# Designing a minibinder against an HMA domain

A cysteine in a loop, followed closely by a second in the adjoining helix, marks this site on the HMA domain-containing protein from Candidatus Uhrbacteria. Nothing here comes from an experiment: both the structures and the effects on binding are a model's predictions.

Target sequence: MLLNLLQQKKVRSHIPVQWVCIAAQFLSNNHMHDLIFNIKNLTCDACVKVSMITLRKLPGVTDVSVDISTGAARLTSEKLIHPNDVTEALKNKGYDVAF

Starting binder sequence: SKILRAKRIVRLTLRKADKATSTSDLFDIMADFFTEVRKVVGKHKKALKAVEKAMYKTMNEVEESSGKKAIRLVKRLARKILRILKKHLPNQ

Co-folded model of the target and the binder:
């Protein structure tokens, strides 16, 4: 949302540093990306722990939540993570992913 | 045979644990170990539950550990898993 507002404002050399710093701090505090997907065959607590540890190693990941009963997963990151990177990381550990 | 495959998986895991340089390495070793052990266990429900319990317990202990202690925990896990598989899986 705030990123779109900055894009609508043309970048000018006259923009005061104060305004740039305020925008950067606000984007840093509120600019997170969520990926929502389902992890198949999570039948045990060890399975969930392997999945969460694997996902936490992806670049920029700040939070991971997984519901063992449903397989529902949420990955929060500071950078965009391609769904293929999630799929490959979990498949290498024996888990299929559905987006 | 499943027990011969299990012995090979354990031997490899012990070697990898000796070379581990971080707890992150040890978690990768445990994750790969778990994956290979599940292939050996297949659909044997009692063996699988015993393996899962041991894996989860050790993963939690390693999270609270570091250095040589963490390596020792992973090696203990590998040996314990072999005992579990020998107890539950059929002989050759």
């Amino acid at each position: 949302m705030l990123l779109n507002l900055l894009q609508q404002k043309k970048v000018r050399s006259h923009i005061p540093v104060q305004w740039v710093c305020i925008a950067a701090q606000f984007l840093s505090n509120n600019h997170m990306h969520d990926l929502i997907f389902n992890i198949k065959n999570l039948t045990c607590d060890a399975c969930v722990k392997v999945s969460m540890i694997t996902l936490r190693k992806l670049p920029g990941v700040t939070d991971v939540s997984v519901d063992i009963s449903t397989g529902a997963a949420r990955l929060t990151s500071e950078k965009l993570i391609h769904p293929n990177d999630v799929t490959e990381a979990l498949k290498n550990k024996g888990y299929d992913v559905a987006f | 045979s499943k027990i011969l495959r299990a012995k090979r998986i354990v031997r490899l895991t012990l070697r990898k644990a000796d070379k581990a340089t971080s707890t992150s390495d040890l978690f990768d070793i445990m994750a790969d170990f778990f994956t290979e052990v599940r292939k050996v266990v297949g659909k044997h429900k009692k063996a699988l539950k015993a393996v899962e319990k041991a894996m989860y317990k050790t993963m939690n202990e390693v999270e609270e550990s570091s250095g040589k202690k963490a390596i020792r925990l992973v090696k203990r896990l590998a040996r314990k898993i072999l005992r579990i598989l020998k107890k539950h899986l059929p002989n050759q």

The 92-residue minibinder uses helices 2 and 3 to meet a target surface running from Cys44 past Ala46, Val50 and Ile53, with Lys49, Lys57, Lys93 and Tyr95 around it. Each trial mutates the running best, initially the starting binder, and is compared with it.

## Trial 1: E52R

Problem: Binder Glu52, in helix 3, rests against target Cys44. What happens when E52R reverses its charge?

Solution: The variant comes out far behind in the prediction and is dropped. The model cannot place it on the target with confidence, so its contacts are unknown. Arginine's positive charge, its length or both may suit this loop poorly.

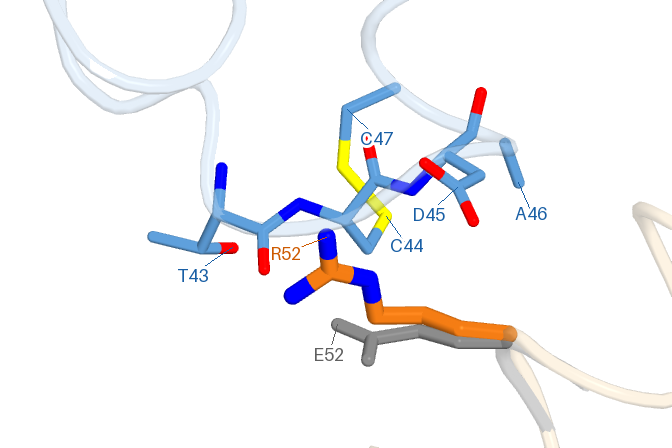
E52R, overlaid on the earlier design's pose near target Thr43 to Cys47, with the old side chain gray, the new one orange and target residues blue. These views use one predicted model apiece and draw its polar contacts as dashes; a bond that most other predictions lack is treated as absent in the text.

## Trial 2: Y56S

Problem: Binder Tyr56, in helix 3, lies across target Asp45, Ala46 and Lys49. How does Y56S, which removes the ring, fare?

Solution: It is predicted to improve binding and becomes the running best. Ser56 hydrogen-bonds to the backbone of target Ala46, and binder Glu52 gains a hydrogen bond to target Thr43. Binder Ser24 and Asn60 lose hydrogen bonds to target Lys57 and Lys49 respectively, and binder Phe34 leaves target Cys44. The new bonds may outweigh these losses, which need not mean that a ring is unwelcome here.

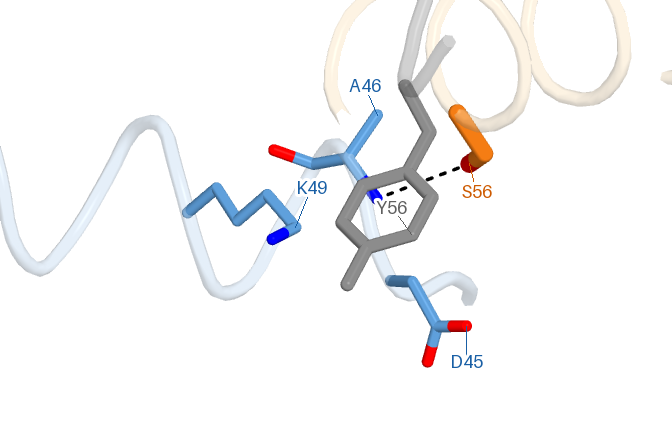
Y56S beside target Asp45, Ala46 and Lys49.

## Trial 3: E52Q

Problem: Binder Glu52 now touches target Cys44 and hydrogen-bonds to target Thr43. What follows when E52Q keeps its shape but removes its charge?

Solution: The modelled interface deteriorates, so Glu52 stays. Glutamine still meets Cys44 but loses the bond to Thr43. Since the two side chains are nearly the same size, the negative charge probably matters.

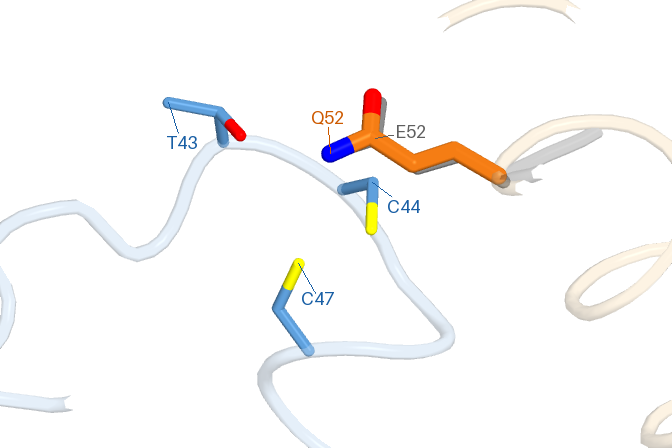
E52Q with target Thr43, Cys44 and Cys47.

## Trial 4: R38M

Problem: Binder Arg38, in helix 2, lies against target Tyr95 and hydrogen-bonds both to it and to the backbone of target Lys93. What does R38M do?

Solution: The variant is predicted to bind worse and is set aside. Met38 makes no lasting target contact. Binder Ser56 also loses its bond to target Ala46, though binder Asp28 settles against target Lys57. Methionine is long and flexible, but it lacks the hydrogen-bond donors that seem to hold arginine here.

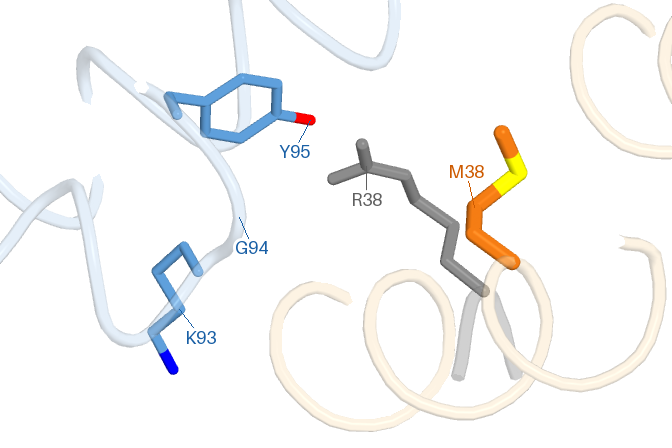
R38M near target Lys93, Gly94 and Tyr95.

## Trial 5: E63T

Problem: Binder Glu63, in helix 3, forms a salt bridge with target Lys49. How does the short, neutral side chain of E63T compare?

Solution: It comes out behind in the prediction, and Glu63 remains. Thr63 has no stable hold on the target. Binder Asn60 bonds to Lys49, binder Ser56 switches its hydrogen bond from target Ala46 to Asp45, and binder Asp28 meets target Lys57, while binder Glu52 releases target Thr43. This reshuffling apparently cannot replace the charge pair.

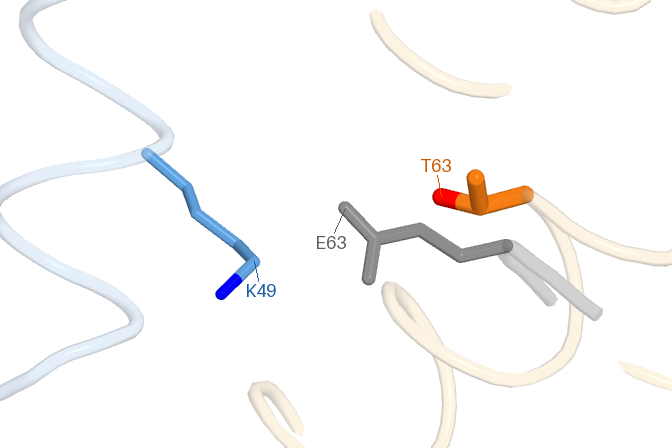
E63T opposite target Lys49.

## Trial 6: A31E

Problem: Binder Ala31, in helix 2, sits against target Val50. What is the effect of placing an acid there with A31E?

Solution: The mutation is predicted to impair binding severely and is discarded. No reliable bound arrangement emerges. A likely reason is that glutamate would have to give up its surrounding water to press a charge against a hydrophobic surface.

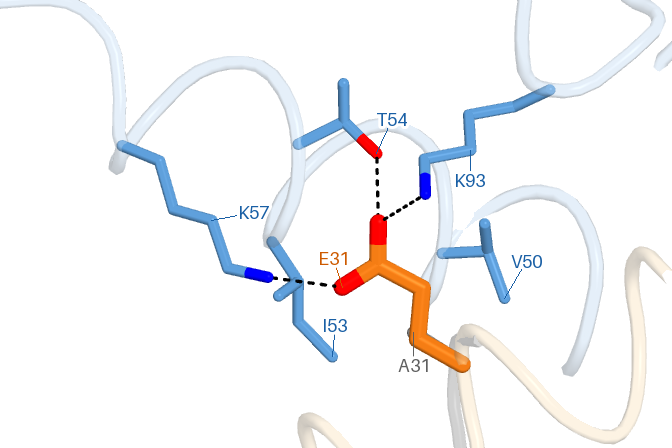
A31E among target Val50, Ile53, Thr54, Lys57 and Lys93.

## Trial 7: F27Q

Problem: Binder Phe27, in helix 2, leans on target Ile53. What happens when F27Q swaps the ring for a polar amide?

Solution: The modelled interface improves, making this the running best. Gln27 still touches Ile53, binder Asp28 lies against target Lys57, and binder Asn60 regains its bond to target Lys49. Hydrogen bonds disappear between binder Arg38, Glu52 and Ser56 and target Lys93, Thr43 and Ala46 respectively. Glutamine may suit a partly exposed edge, but the contacts do not clearly explain the gain.

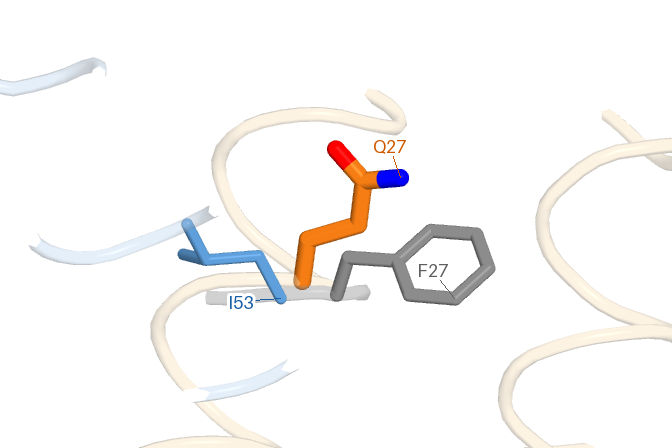
F27Q next to target Ile53.

## Trial 8: E63I

Problem: Binder Glu63 still pairs with target Lys49. How does the hydrophobic replacement E63I fare?

Solution: Binding is predicted to be worse, and the running best is unchanged. Like threonine, isoleucine finds no persistent target contact. Both lack glutamate's reach and charge, which points to the salt bridge as this position's contribution.

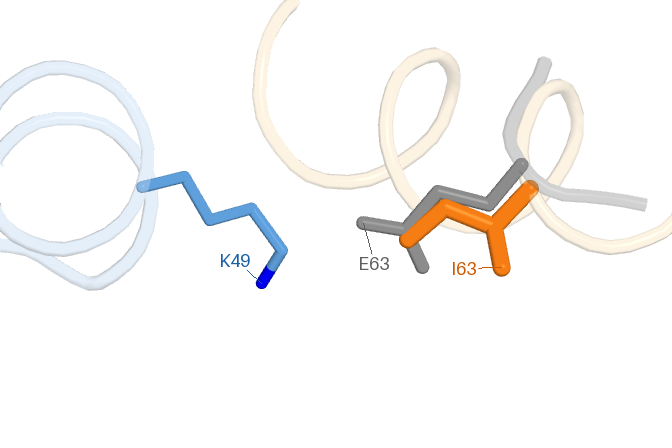
E63I opposite target Lys49.

## Trial 9: E52W

Problem: Binder Glu52 remains in contact with target Cys44. What does the large ring of E52W do there?

Solution: It falls far behind in the prediction and is not kept. The model gives no trustworthy placement for the binder. Tryptophan removes the acid, as arginine and glutamine do, and may also crowd the loop.

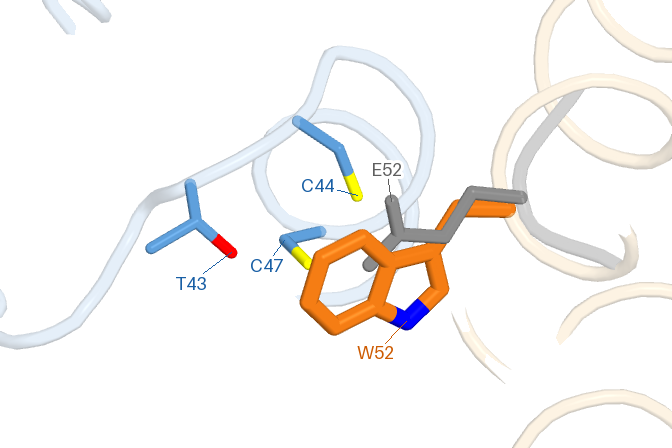
E52W with target Thr43, Cys44 and Cys47.

## Trial 10: R38A

Problem: Binder Arg38 retains a hydrogen bond to target Tyr95. What follows when R38A trims it to a methyl group?

Solution: Trimming is predicted to impair binding, so arginine stays. Ala38 does not engage the target, and binder Met59 loses touch with target Ala46. With a long and a short nonpolar replacement both behind, arginine's polar tip is probably what counts.

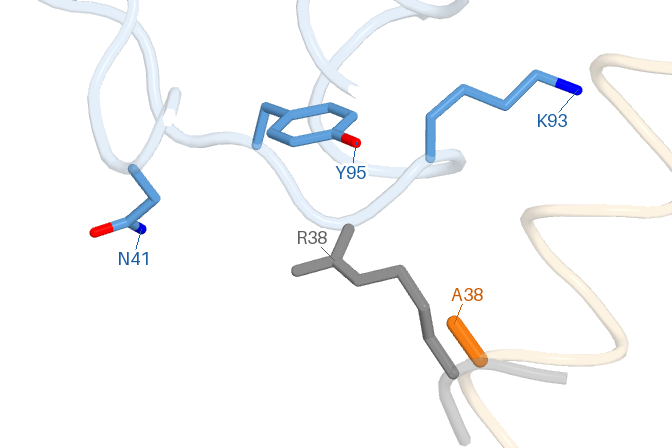
R38A near target Asn41, Lys93 and Tyr95.

## Trial 11: D32W/T35Q

Problem: In binder helix 2, Asp32 forms a salt bridge with target Lys93, and Thr35 rests on the same lysine. How does D32W/T35Q compare?

Solution: The modelled interface deteriorates sharply, and neither mutation is carried forward. Gln35 keeps the contact with Lys93, whereas Trp32 finds no consistent partner. The missing salt bridge is a plausible cause, but the two effects cannot be separated.

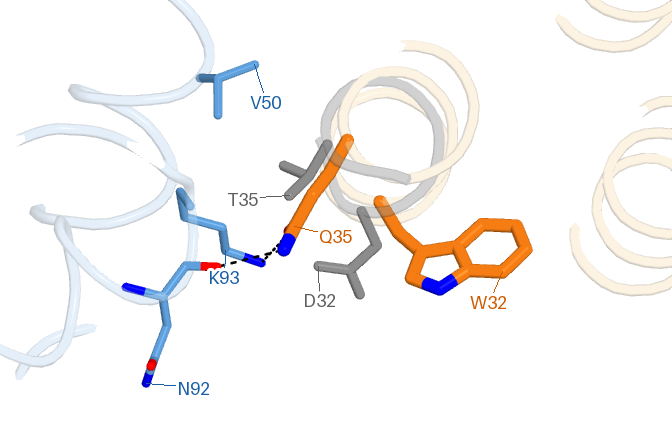
D32W/T35Q with target Val50, Asn92 and Lys93.

## Trial 12: A31V

Problem: Binder Ala31 faces target Val50. What does the extra hydrophobic bulk of A31V bring?

Solution: The two designs come out about level in the prediction, and Ala31 is retained. Val31 touches target Val50, Ile53 and Lys93, and binder Ser56 rests on target Ala46. The position seems to tolerate a somewhat larger nonpolar group, though more contact brings no evident benefit.

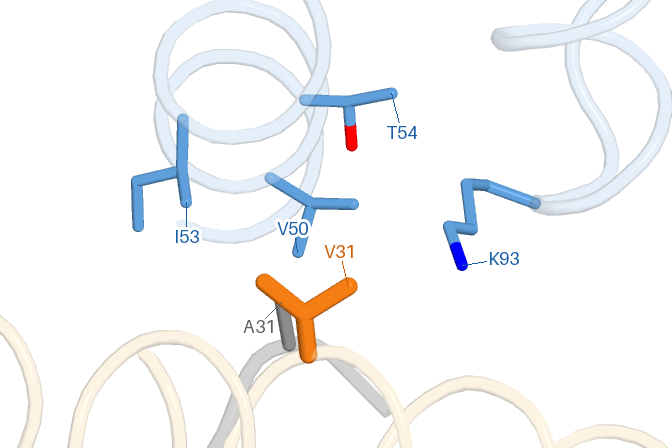
A31V among target Val50, Ile53, Thr54 and Lys93.

## Trial 13: E52L

Problem: Binder Glu52 borders the fairly hydrophobic side chain of target Cys44. What happens with the nonpolar E52L?

Solution: The variant is predicted to bind much worse and is dropped. Leu52 still touches Cys44, so that contact does not explain the decline. Loss of the acid is again the likely cause.

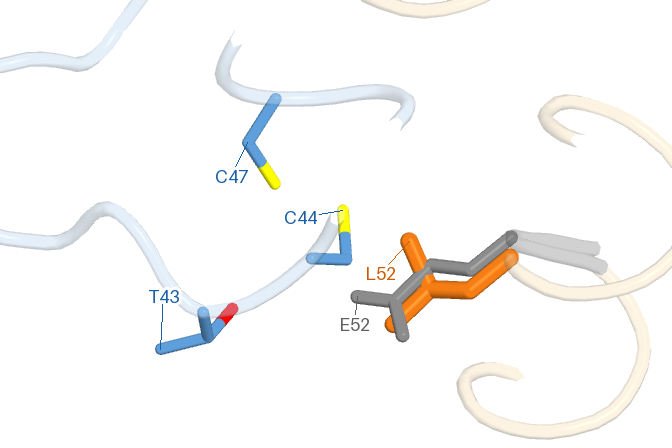
E52L with target Thr43, Cys44 and Cys47.

## Trial 14: E52D

Problem: E52D shortens binder Glu52, at target Cys44, by one carbon while keeping its charge. How does it fare?

Solution: Predicted binding is essentially unchanged, and the running best keeps glutamate. Asp52 maintains the Cys44 contact, while binder Arg38 moves its hydrogen bond from target Tyr95 to Thr43. Of the replacements tried here, only this acid holds level, suggesting that charge matters more than exact length.

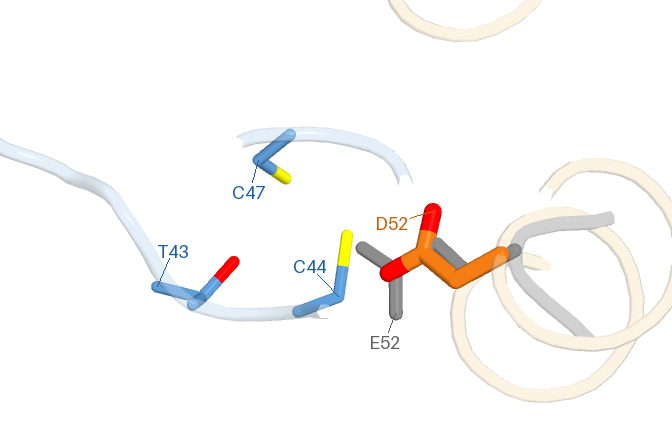
E52D with target Thr43, Cys44 and Cys47.

## Trial 15: M55T/S56F

Problem: In binder helix 3, Met55 only grazes target Ala46, and Ser56 now just brushes target Asp45, Ala46 and Lys49. What does M55T/S56F do?

Solution: The pair comes out ahead in the prediction and becomes the running best. Thr55 sits against Ala46 and Phe56 covers all three target residues, while binder Met59 leaves Ala46. Closer packing is the likely benefit, though neither mutation can be credited alone. An aromatic ring evidently can fit at position 56 in this setting, despite the earlier gain from removing tyrosine.

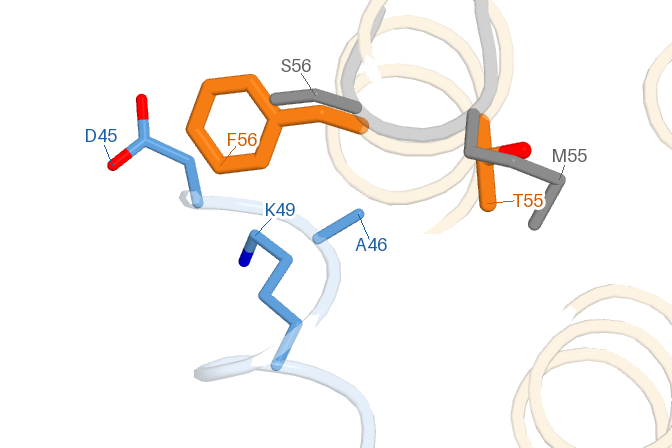
M55T/S56F beside target Asp45, Ala46 and Lys49.

## Trial 16: T35A

Problem: Binder Thr35 lies against target Lys93. What is the effect of shrinking it with T35A?

Solution: The smaller residue is predicted to impair binding, so Thr35 stays. Ala35 still touches Lys93, but binder Ala31 loses contact with target Ile53. Threonine may help seat helix 2, although the contacts offer only weak evidence.

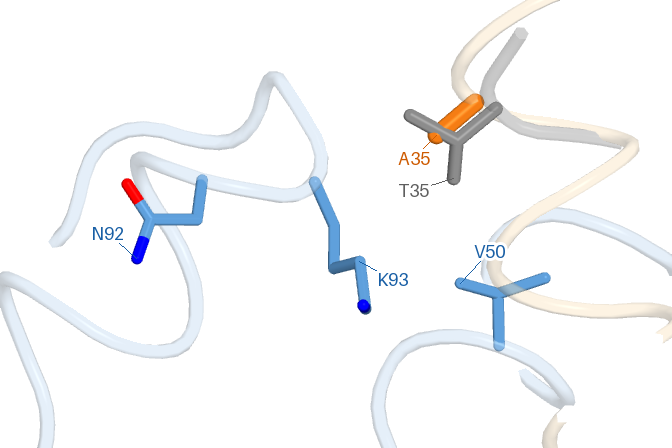
T35A with target Val50, Asn92 and Lys93.

## What this target wants from a binder

The best design overall comes from trial 15 and differs from the start by F27Q/M55T/Y56F. It is predicted to bind far better than the starting binder, and its interface is modelled with confidence.

Final binder sequence: SKILRAKRIVRLTLRKADKATSTSDLQDIMADFFTEVRKVVGKHKKALKAVEKATFKTMNEVEESSGKKAIRLVKRLARKILRILKKHLPNQ

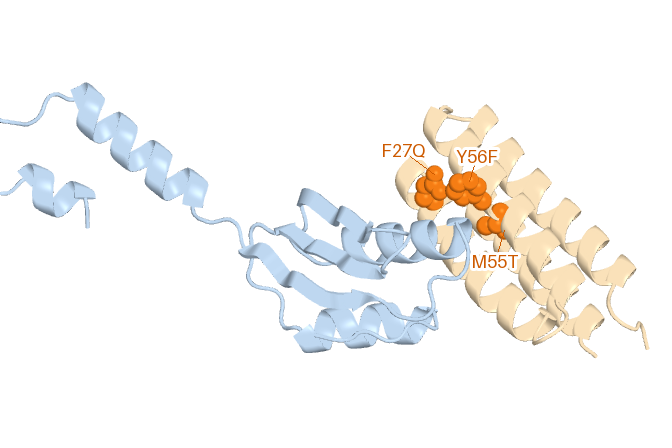
The whole final complex, with the target pale blue, the binder pale orange and the side chains that differ from the start as orange spheres.

The predictions favor a compact, largely nonpolar center. Binder position 31 suits alanine or valine against target Val50 and Ile53, while binder Phe34 covers target Ala46, Cys47 and Val50. Binder Thr55 and Phe56, favored as a pair, close over target Ala46, with the ring extending to Asp45 and Lys49.

Around that center, they favor polar and charged side chains: an acid at binder position 52 beside target Cys44, glutamate at 63 for target Lys49, arginine at 38 for target Tyr95, glutamine at 27 against target Ile53, and threonine at 35 against target Lys93. Binder Asp28 and Asp32 pair with target Lys57 and Lys93 respectively, though neither is tested alone.

The predictions disfavor neutral or positive residues at binder position 52, an acid at 31, alanine at 35, and replacements that give up the polar contacts of binder Arg38 or Glu63.